Substitutions in a minibinder against a glycosyltransferase 2-like protein

The target was a glycosyltransferase 2-like domain-containing protein from a marine sediment metagenome: MVYGILKLIDKSNKEIGKWDPGQIGYRELQKRNPIANPATMFRMDTVRQIGGYDEEIEHGEDYYLNLAISKRNPILYAPFIVAHYRHHSGMDSIGRDYTKWDKMIREKVLSL

The starting design was a minibinder of 89 residues: MRSAAAVRAAEERERFAASLSPEDRELVEAFFELQMAMRNDPDFGGVESPFDVPLTDEQRERIRRRLREEGEYKQIAYLNLLRAGEIER

Folding the sequences together gives this model.
């Protein structure tokens, strides 16, 4: 697993912000998911080793993968902008709060 | 002519990759290549992320076919598309 920095842009491609989680691991991921899914790449073999996709998780599937992989595998931080995210009205997937799902995901990963 | 900042940014990525173990370098170089390929893909219209692009059904099916045919790192891009609800598991 590898992740990097997400640049937030407006409709004119002007930079208006960025999401940089820094070097993190399992300990930080147990508290929150600062990793932006568009700025992430997974090996499918690693995904299969943790049992694949969990169908009970309706929200936060990316958090589940990040947390479950990081529990037993090193994760690599590439300190570079690797994806852009265009901000527009009606979108906020990076900042959405799924607290109920986050708690369930943490409990599931603890039992792995 | 590229700017001095653009030249330094490219050199910085190369130095970072060169500082890693061979296995980690391969992963990081594949990551940079995949992100650049998605950015430059005409099916995405020059947008940086497939999750933010309204795609036609034909464009989605071409992406799914590429992901099935192209191997391990393209399978990772397929998982990123599952979050958008565009590809079944």
């Amino acid at each position: 697993m590898v992740y990097g920095i997400l640049k937030l842009i407006d409709k004119s491609n002007k930079e208006i912000g960025k999401w940089d989680p820094g070097q993190i691991g399992y300990r930080e991921l147990q508290k929150r998911n600062p990793i932006a899914n568009p700025a992430t790449m997974f090996r499918m073999d690693t995904v299969r080793q943790i049992g694949g996709y969990d169908e009970e998780i309706e929200h936060g599937e990316d958090y589940y993968l990040n947390l479950a992989i990081s529990k037993r595998n090193p994760i690599l931080y590439a300190p570079f902008i690797v994806a852009h995210y265009r901000h527009h009205s009606g979108m906020d997937s990076i900042g959405r709060d799924y607290t109920k799902w986050d708690k369930m995901i943490r409990e599931k990963v603890l039992s792995l | 002519m590229r700017s001095a900042a653009a030249v330094r940014a490219a050199e910085e990525r190369e130095r970072f990759a060169a500082s890693l173990s061979p296995e980690d370098r391969e992963l990081v170089e594949a990551f940079f290549e995949l992100q650049m390929a998605m950015r430059n893909d005409p099916d995405f219209g020059g947008v940086e992320s497939p999750f933010d692009v309204p795609l036609t059904d034909e464009q989605r099916e071409r992406i799914r076919r590429r992901l099935r045919e192209e191997g391990e790192y393209k399978q990772i891009a397929y998982l990123n598309l599952l979050r958008a609800g565009e590809i079944e598991r």

The site was largely hydrophobic. From the binder's first helix, E12, R13 and F16 gathered around target F80. In its second helix, F31 lay against target V2, Y3, A39, T40, M41 and V82, flanked by binder L27, F32 and Q35. A short binder strand brought E72 and Y73 to target R43, where E72 formed a salt bridge.

None of these binders was made or assayed; all structures and effects on binding were computed. Each variant carried substitutions in the current lead, the best binder up to that point.

Variant 1. Changing F to A at position 51 and R to Q at position 89 left predicted affinity about the same. Neither loop position had a lasting contact with the target before or after, which probably explains why an aromatic ring and a charge could be spared. The starting design remained the current lead.

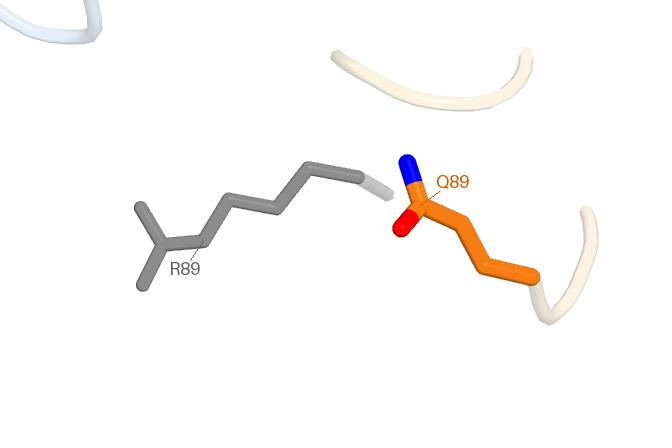
R to Q at position 89, with the old binder overlaid on the new pose, the old side chain gray and the new one orange; target residues, otherwise blue, are too distant to appear. Each close-up shows one of several predicted models, with close polar atoms joined by dashes; the text follows the consensus of the predictions, so the two can differ.

Variant 2. L to F at position 20 and L to Q at position 27 were predicted to make little difference to binding. Loop residue 20 only grazed target L76 in either form. In the second helix, L27 had rested on target M1, V2 and M41, whereas Q27 hydrogen-bonded to the backbone of target M1 and leaned on target R43 and L76. The new contacts may have offset the lost hydrophobic packing, and neither substitution was kept.

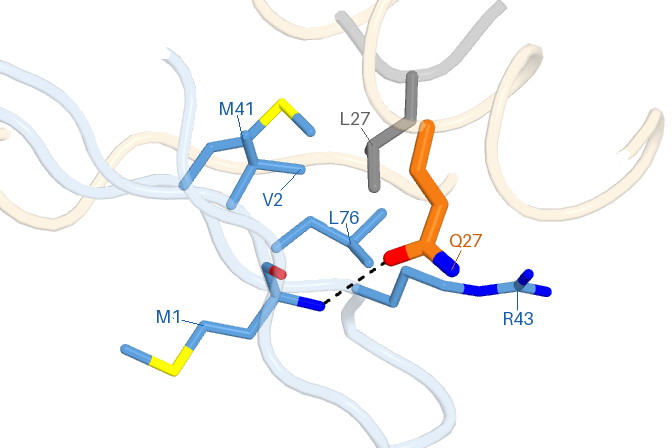
L to Q at position 27, with target M1, V2, M41, R43 and L76.

Variant 3. A to E at position 9 and P to Q at position 50 were predicted to improve binding. Neither original residue had engaged the target consistently. In a shifted pose, E9 in the first helix brushed target F80, and loop residue Q50 hydrogen-bonded to the backbone of target N37. Glutamine offers hydrogen-bond donors and backbone freedom that proline lacks, but the gain could not be assigned to either substitution alone. This variant became the current lead.

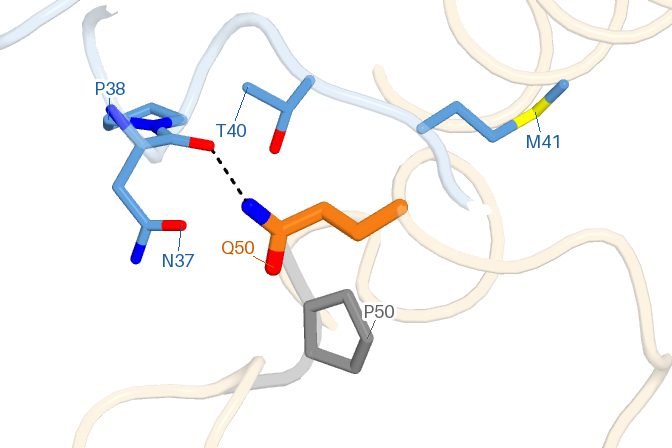
P to Q at position 50, with the old binder overlaid on the new pose near target N37, P38, T40 and M41.

Variant 4. With E to D at position 12 and L to F at position 82, predicted affinity hardly moved. Although the pose shifted, the shorter acid in the first helix still reached target F80, and residue 82 in the fourth helix still lacked a regular partner. The current lead stayed.

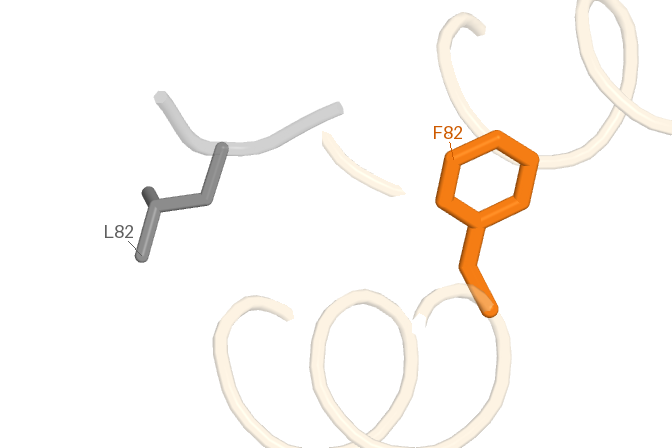
L to F at position 82, with the old binder overlaid on the new pose and no target residue near enough to draw.

Variant 5. Q to Y at position 50 and F to V at position 51 were predicted neither to strengthen nor to weaken binding. Y50 gave up the hydrogen bond to target N37 and merely skimmed target Y85, while residue 51 remained disengaged. Contacts gained as the pose moved, including binder L34 against target M41, may have compensated. The pair was not retained.

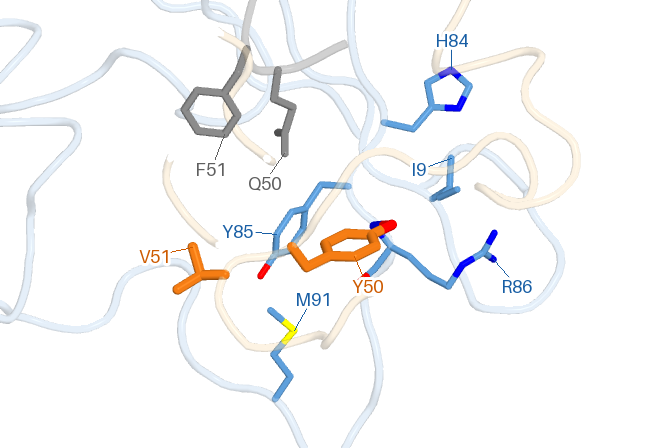
Q to Y at position 50 and F to V at position 51, with the old binder overlaid on the new pose near target I9, H84, Y85, R86 and M91.

Variant 6. Substituting R to K at position 13 and D to E at position 24 had no clear effect on predicted binding. Both helical positions kept their charge and their packing, residue 13 on target F80 and residue 24 on target L76. Lysine lost arginine's hydrogen bond to the backbone of target I81, suggesting that this bond mattered little. The current lead was unchanged.

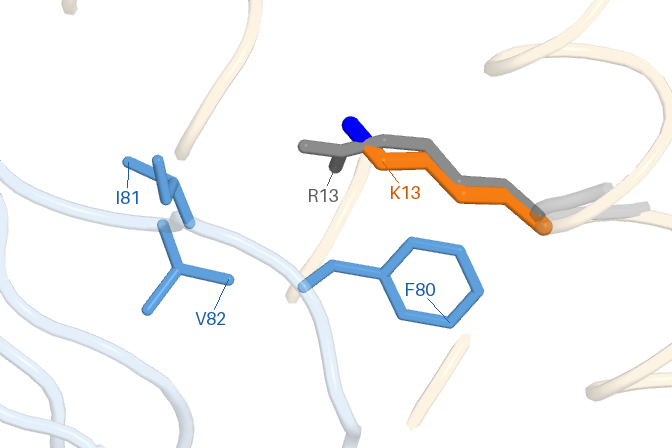
R to K at position 13, beside target F80, I81 and V82.

Variant 7. Q to E at position 35 and Q to A at position 50 left the modelled complex about as stable as before. Glutamate, similar in shape to glutamine, preserved the second helix's contact with target V82. Alanine lost the bond to target N37, another sign that this bond was dispensable, although binder Y73 also gained packing on target M41 and R43. Neither change was adopted.

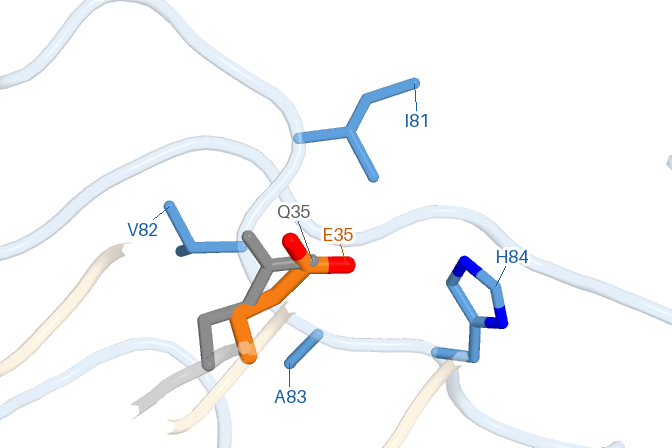
Q to E at position 35, with target I81, V82, A83 and H84.

Variant 8. After D to A at position 52 and L to F at position 82, predicted affinity was essentially unchanged. The pose shifted, bringing loop residue A52 into glancing contact with target H88 and F82 against target Y53. Neither position had held a contact before, but even the aromatic pairing brought no evident benefit, and the current lead stood.

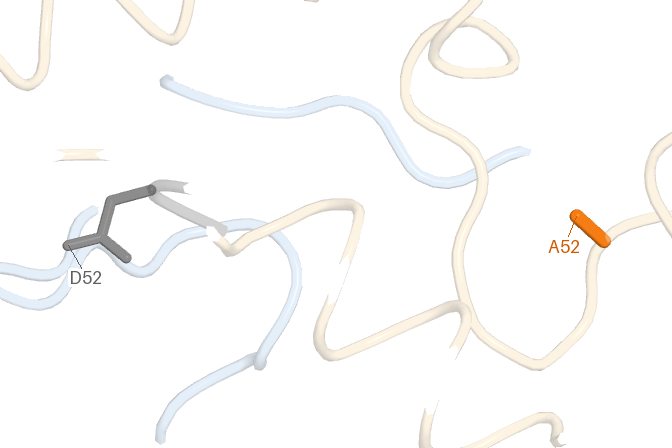
D to A at position 52, with the old binder overlaid on the new pose and no target residue within drawing range.

Variant 9. Q to F at position 35 and E to F at position 72 were predicted to strengthen binding greatly. Where Q35 had touched only target V82, F35 spread across target I81, V82, A83 and H84. Strand residue E72 no longer held its original salt bridge in the current lead, and its replacement lay against target R43. As the pose shifted, binder E26 formed a salt bridge with that arginine, and binder G71 made a backbone hydrogen bond with target M44. The broad rings plausibly buried more surface, though their separate contributions were unresolved. Both were carried forward.

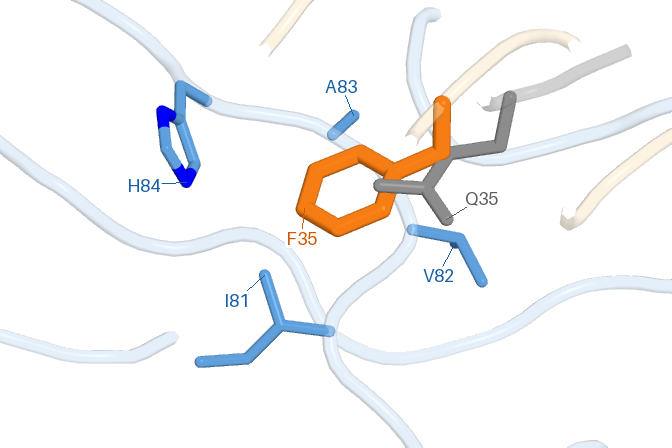
Q to F at position 35, with target I81, V82, A83 and H84.

Variant 10. With L to V at position 27 and F to V at position 72, predicted affinity decreased sharply. V27 kept target V2 and reached target R43, but lost leucine's contacts with target M1, M41 and F42. V72 touched target M41 instead of R43. Since glutamine had been tolerated at position 27 in an earlier lead, the missing ring at 72 was a plausible cause, though valine's short, branched side chain also suits helices poorly. The variant was discarded.

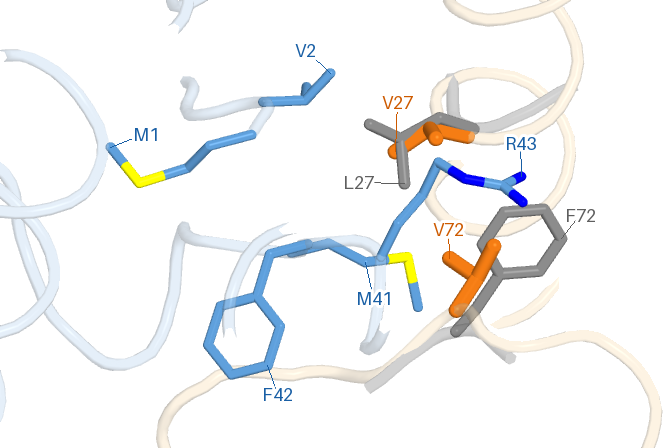
L to V at position 27 and F to V at position 72, among target M1, V2, M41, F42 and R43.

Variant 11. F to A at position 31 and E to I at position 48 were predicted to destabilize the complex severely. F31 had covered target V2, Y3, A39, T40, M41 and V82, of which alanine reached only V2. The salt bridge from binder E26 to target R43 also disappeared. Loop residue 48 just traded a faint contact with target H84 for faint ones with target Y85 and R86, so the space vacated by the ring was the likelier cause. The current lead was retained.

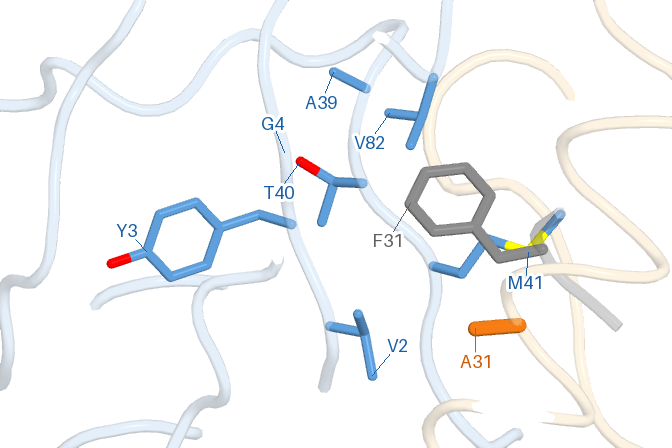
F to A at position 31, with target V2, Y3, G4, A39, T40, M41 and V82.

Variant 12. Changing F to R at position 35 and F to Q at position 72 was predicted to impair binding greatly. R35 hydrogen-bonded to the backbone of target P38, but its packing shrank to target V82, and Q72 lost hold of target R43. The pose shifted, and backbone hydrogen bonds from binder G71 and Y73 to target M44 and F42 were lost. These polar side chains apparently could not replace the pair of rings, which stayed in the current lead.

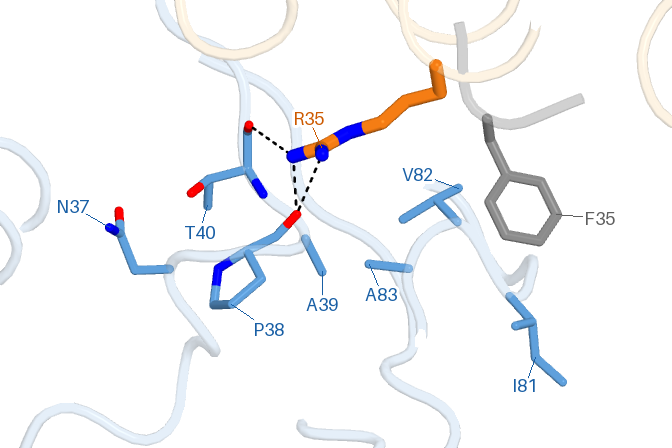
F to R at position 35, with target N37 to T40 and I81 to A83.

Variant 13. Q to I at position 50 and K to G at position 74 were predicted to stabilize the complex. Q50 had by then no persistent contact, whereas I50 lay along target I81, V82, A83 and H84. In the strand, G74 gave up lysine's hydrogen bond to the backbone of target P38 and lightly touched target T40 and M41. Binder A30 gained target M41, and binder F31 gained target G4 and A78. Removing the long lysine may have allowed a closer fit, or the new loop packing may have helped. This variant became the current lead.

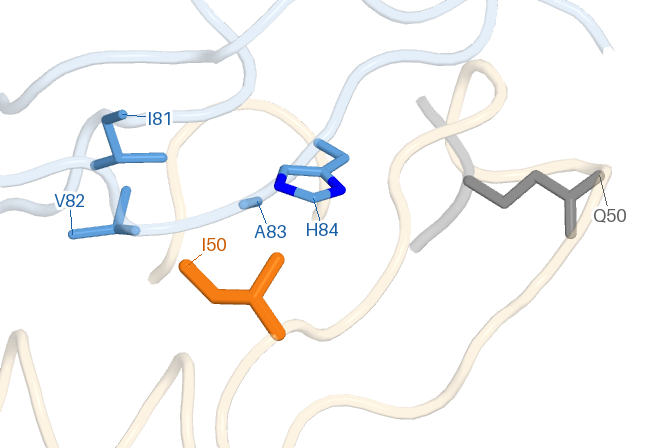
Q to I at position 50, with the old binder overlaid on the new pose beside target I81, V82, A83 and H84.

Variant 14. L to Y at position 34 and I to A at position 50 produced no appreciable change in predicted affinity. Y34 kept the second helix against target M41. A50 touched the same target stretch as isoleucine and added a backbone hydrogen bond with target V82, suggesting that the loop's placement mattered more than side-chain bulk. The variant was not kept.

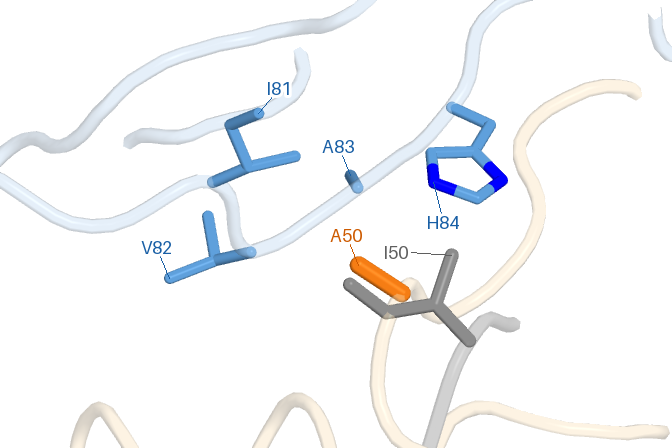
I to A at position 50, alongside target I81, V82, A83 and H84.

Variant 15. P to E at position 42 and E to T at position 48 were predicted to leave binding much as it was. Loop residue 42 had no settled contact in either form. T48 lost glutamate's packing and salt bridge with target R86 but preserved the backbone hydrogen bond to target H84, so the charge pair appeared expendable. The current lead carried on.

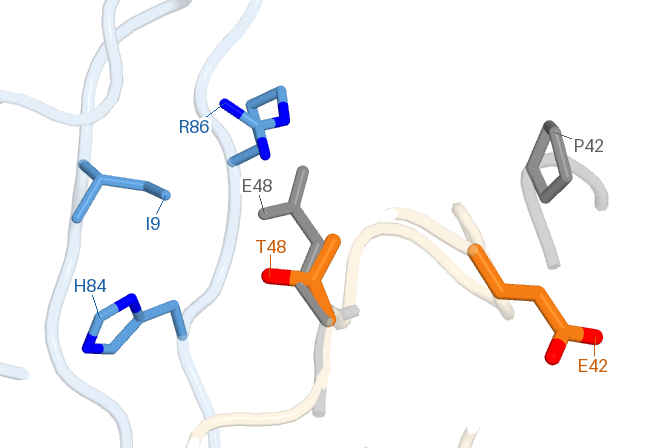
E to T at position 48 and P to E at position 42, with target I9, H84 and R86.

Variant 16. With I to R at position 50 and R to K at position 83, predicted binding held level. Arginine covered the same target residues as isoleucine, presumably using its long aliphatic stem, and hydrogen-bonded to the backbone of target I81. In the fourth helix, K83 conserved the positive charge and the salt bridge to target E61. Neither substitution was taken forward.

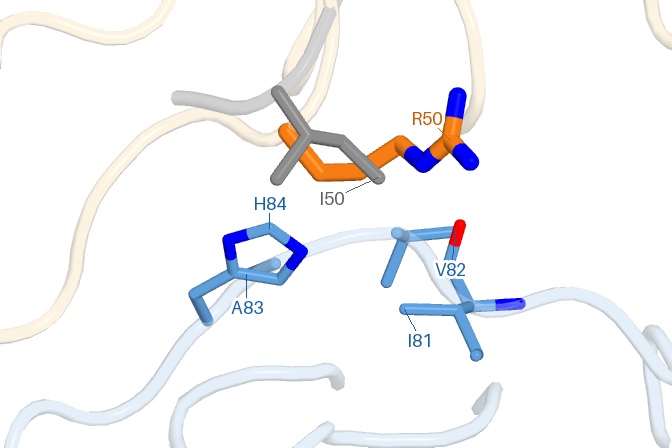
I to R at position 50, next to target I81, V82, A83 and H84.

Variant 17. L to F at position 82 and R to T at position 89 scarcely altered the predicted stability of the complex. F82 kept leucine's contact with target Y53 and added target E55. The terminal T89 lost arginine's packing on those same residues and only grazed target G51. Gain and loss may have cancelled, and the current lead remained.

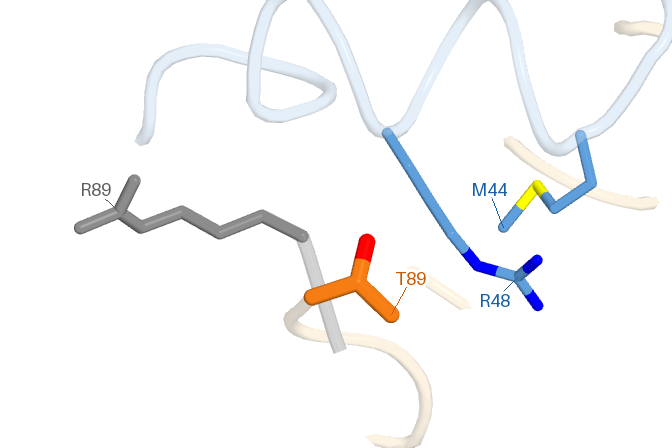
R to T at position 89, with the old binder overlaid on the new pose and target M44 and R48 drawn.

Variant 18. R to L at position 83 and R to K at position 89 were predicted to be roughly neutral for binding. L83 forfeited the salt bridge to target E61, while K89 exchanged packing on target Y53 and E55 for contact with target G52 and a hydrogen bond to the backbone of target Y53. This salt bridge, too, seemed unnecessary. The substitutions were not kept.

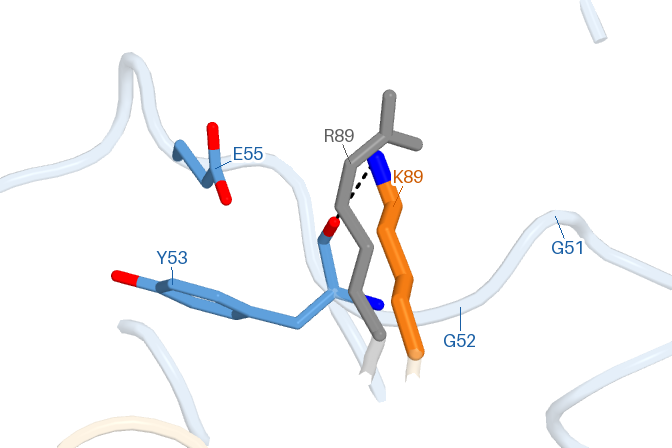
R to K at position 89, with target G51, G52, Y53 and E55.

The best design overall was variant 13, with a confidently modelled interface and far better predicted binding than the start. It carried A to E at position 9, Q to F at position 35, P to I at position 50, E to F at position 72 and K to G at position 74.

Its sequence was: MRSAAAVREAEERERFAASLSPEDRELVEAFFELFMAMRNDPDFGGVESIFDVPLTDEQRERIRRRLREEGFYGQIAYLNLLRAGEIER

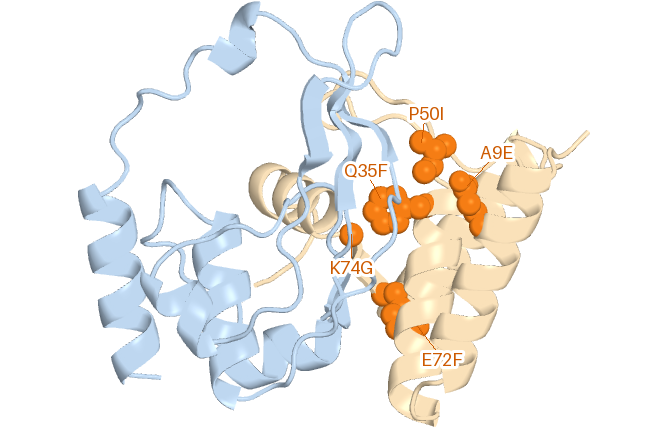
The whole final complex, with the target pale blue, the binder pale orange and the side chains that differ from the start as orange spheres.

Above all, the predictions favored aromatic coverage of the target's hydrophobic face. Binder F31 occupied the patch around target V2, Y3, M41 and V82, binder F35 met target P38, A39, V82 and A83, and binder F72 lay on target M41 and R43. Every variant that removed any of these rings had far weaker predicted binding, although none changed a single position in isolation. Binder L27 supported this core, and glutamine was tolerated there early on.

Around the core, the favored design paired backbone with backbone, joining binder G46 and E48 to target R86 and H84, and binder G71, Y73 and Q75 to target M44, F42 and T40. Glycine at binder position 74 and isoleucine at 50 were favored together, but once the loop was seated, position 50 also accepted alanine or arginine. The salt bridges from binder positions 48 and 83 appeared optional, and changes near the binder's C terminus offered little. What the predictions argued against was replacing the rings at binder positions 31, 35 and 72 with small or polar side chains, and possibly shortening position 27 to valine.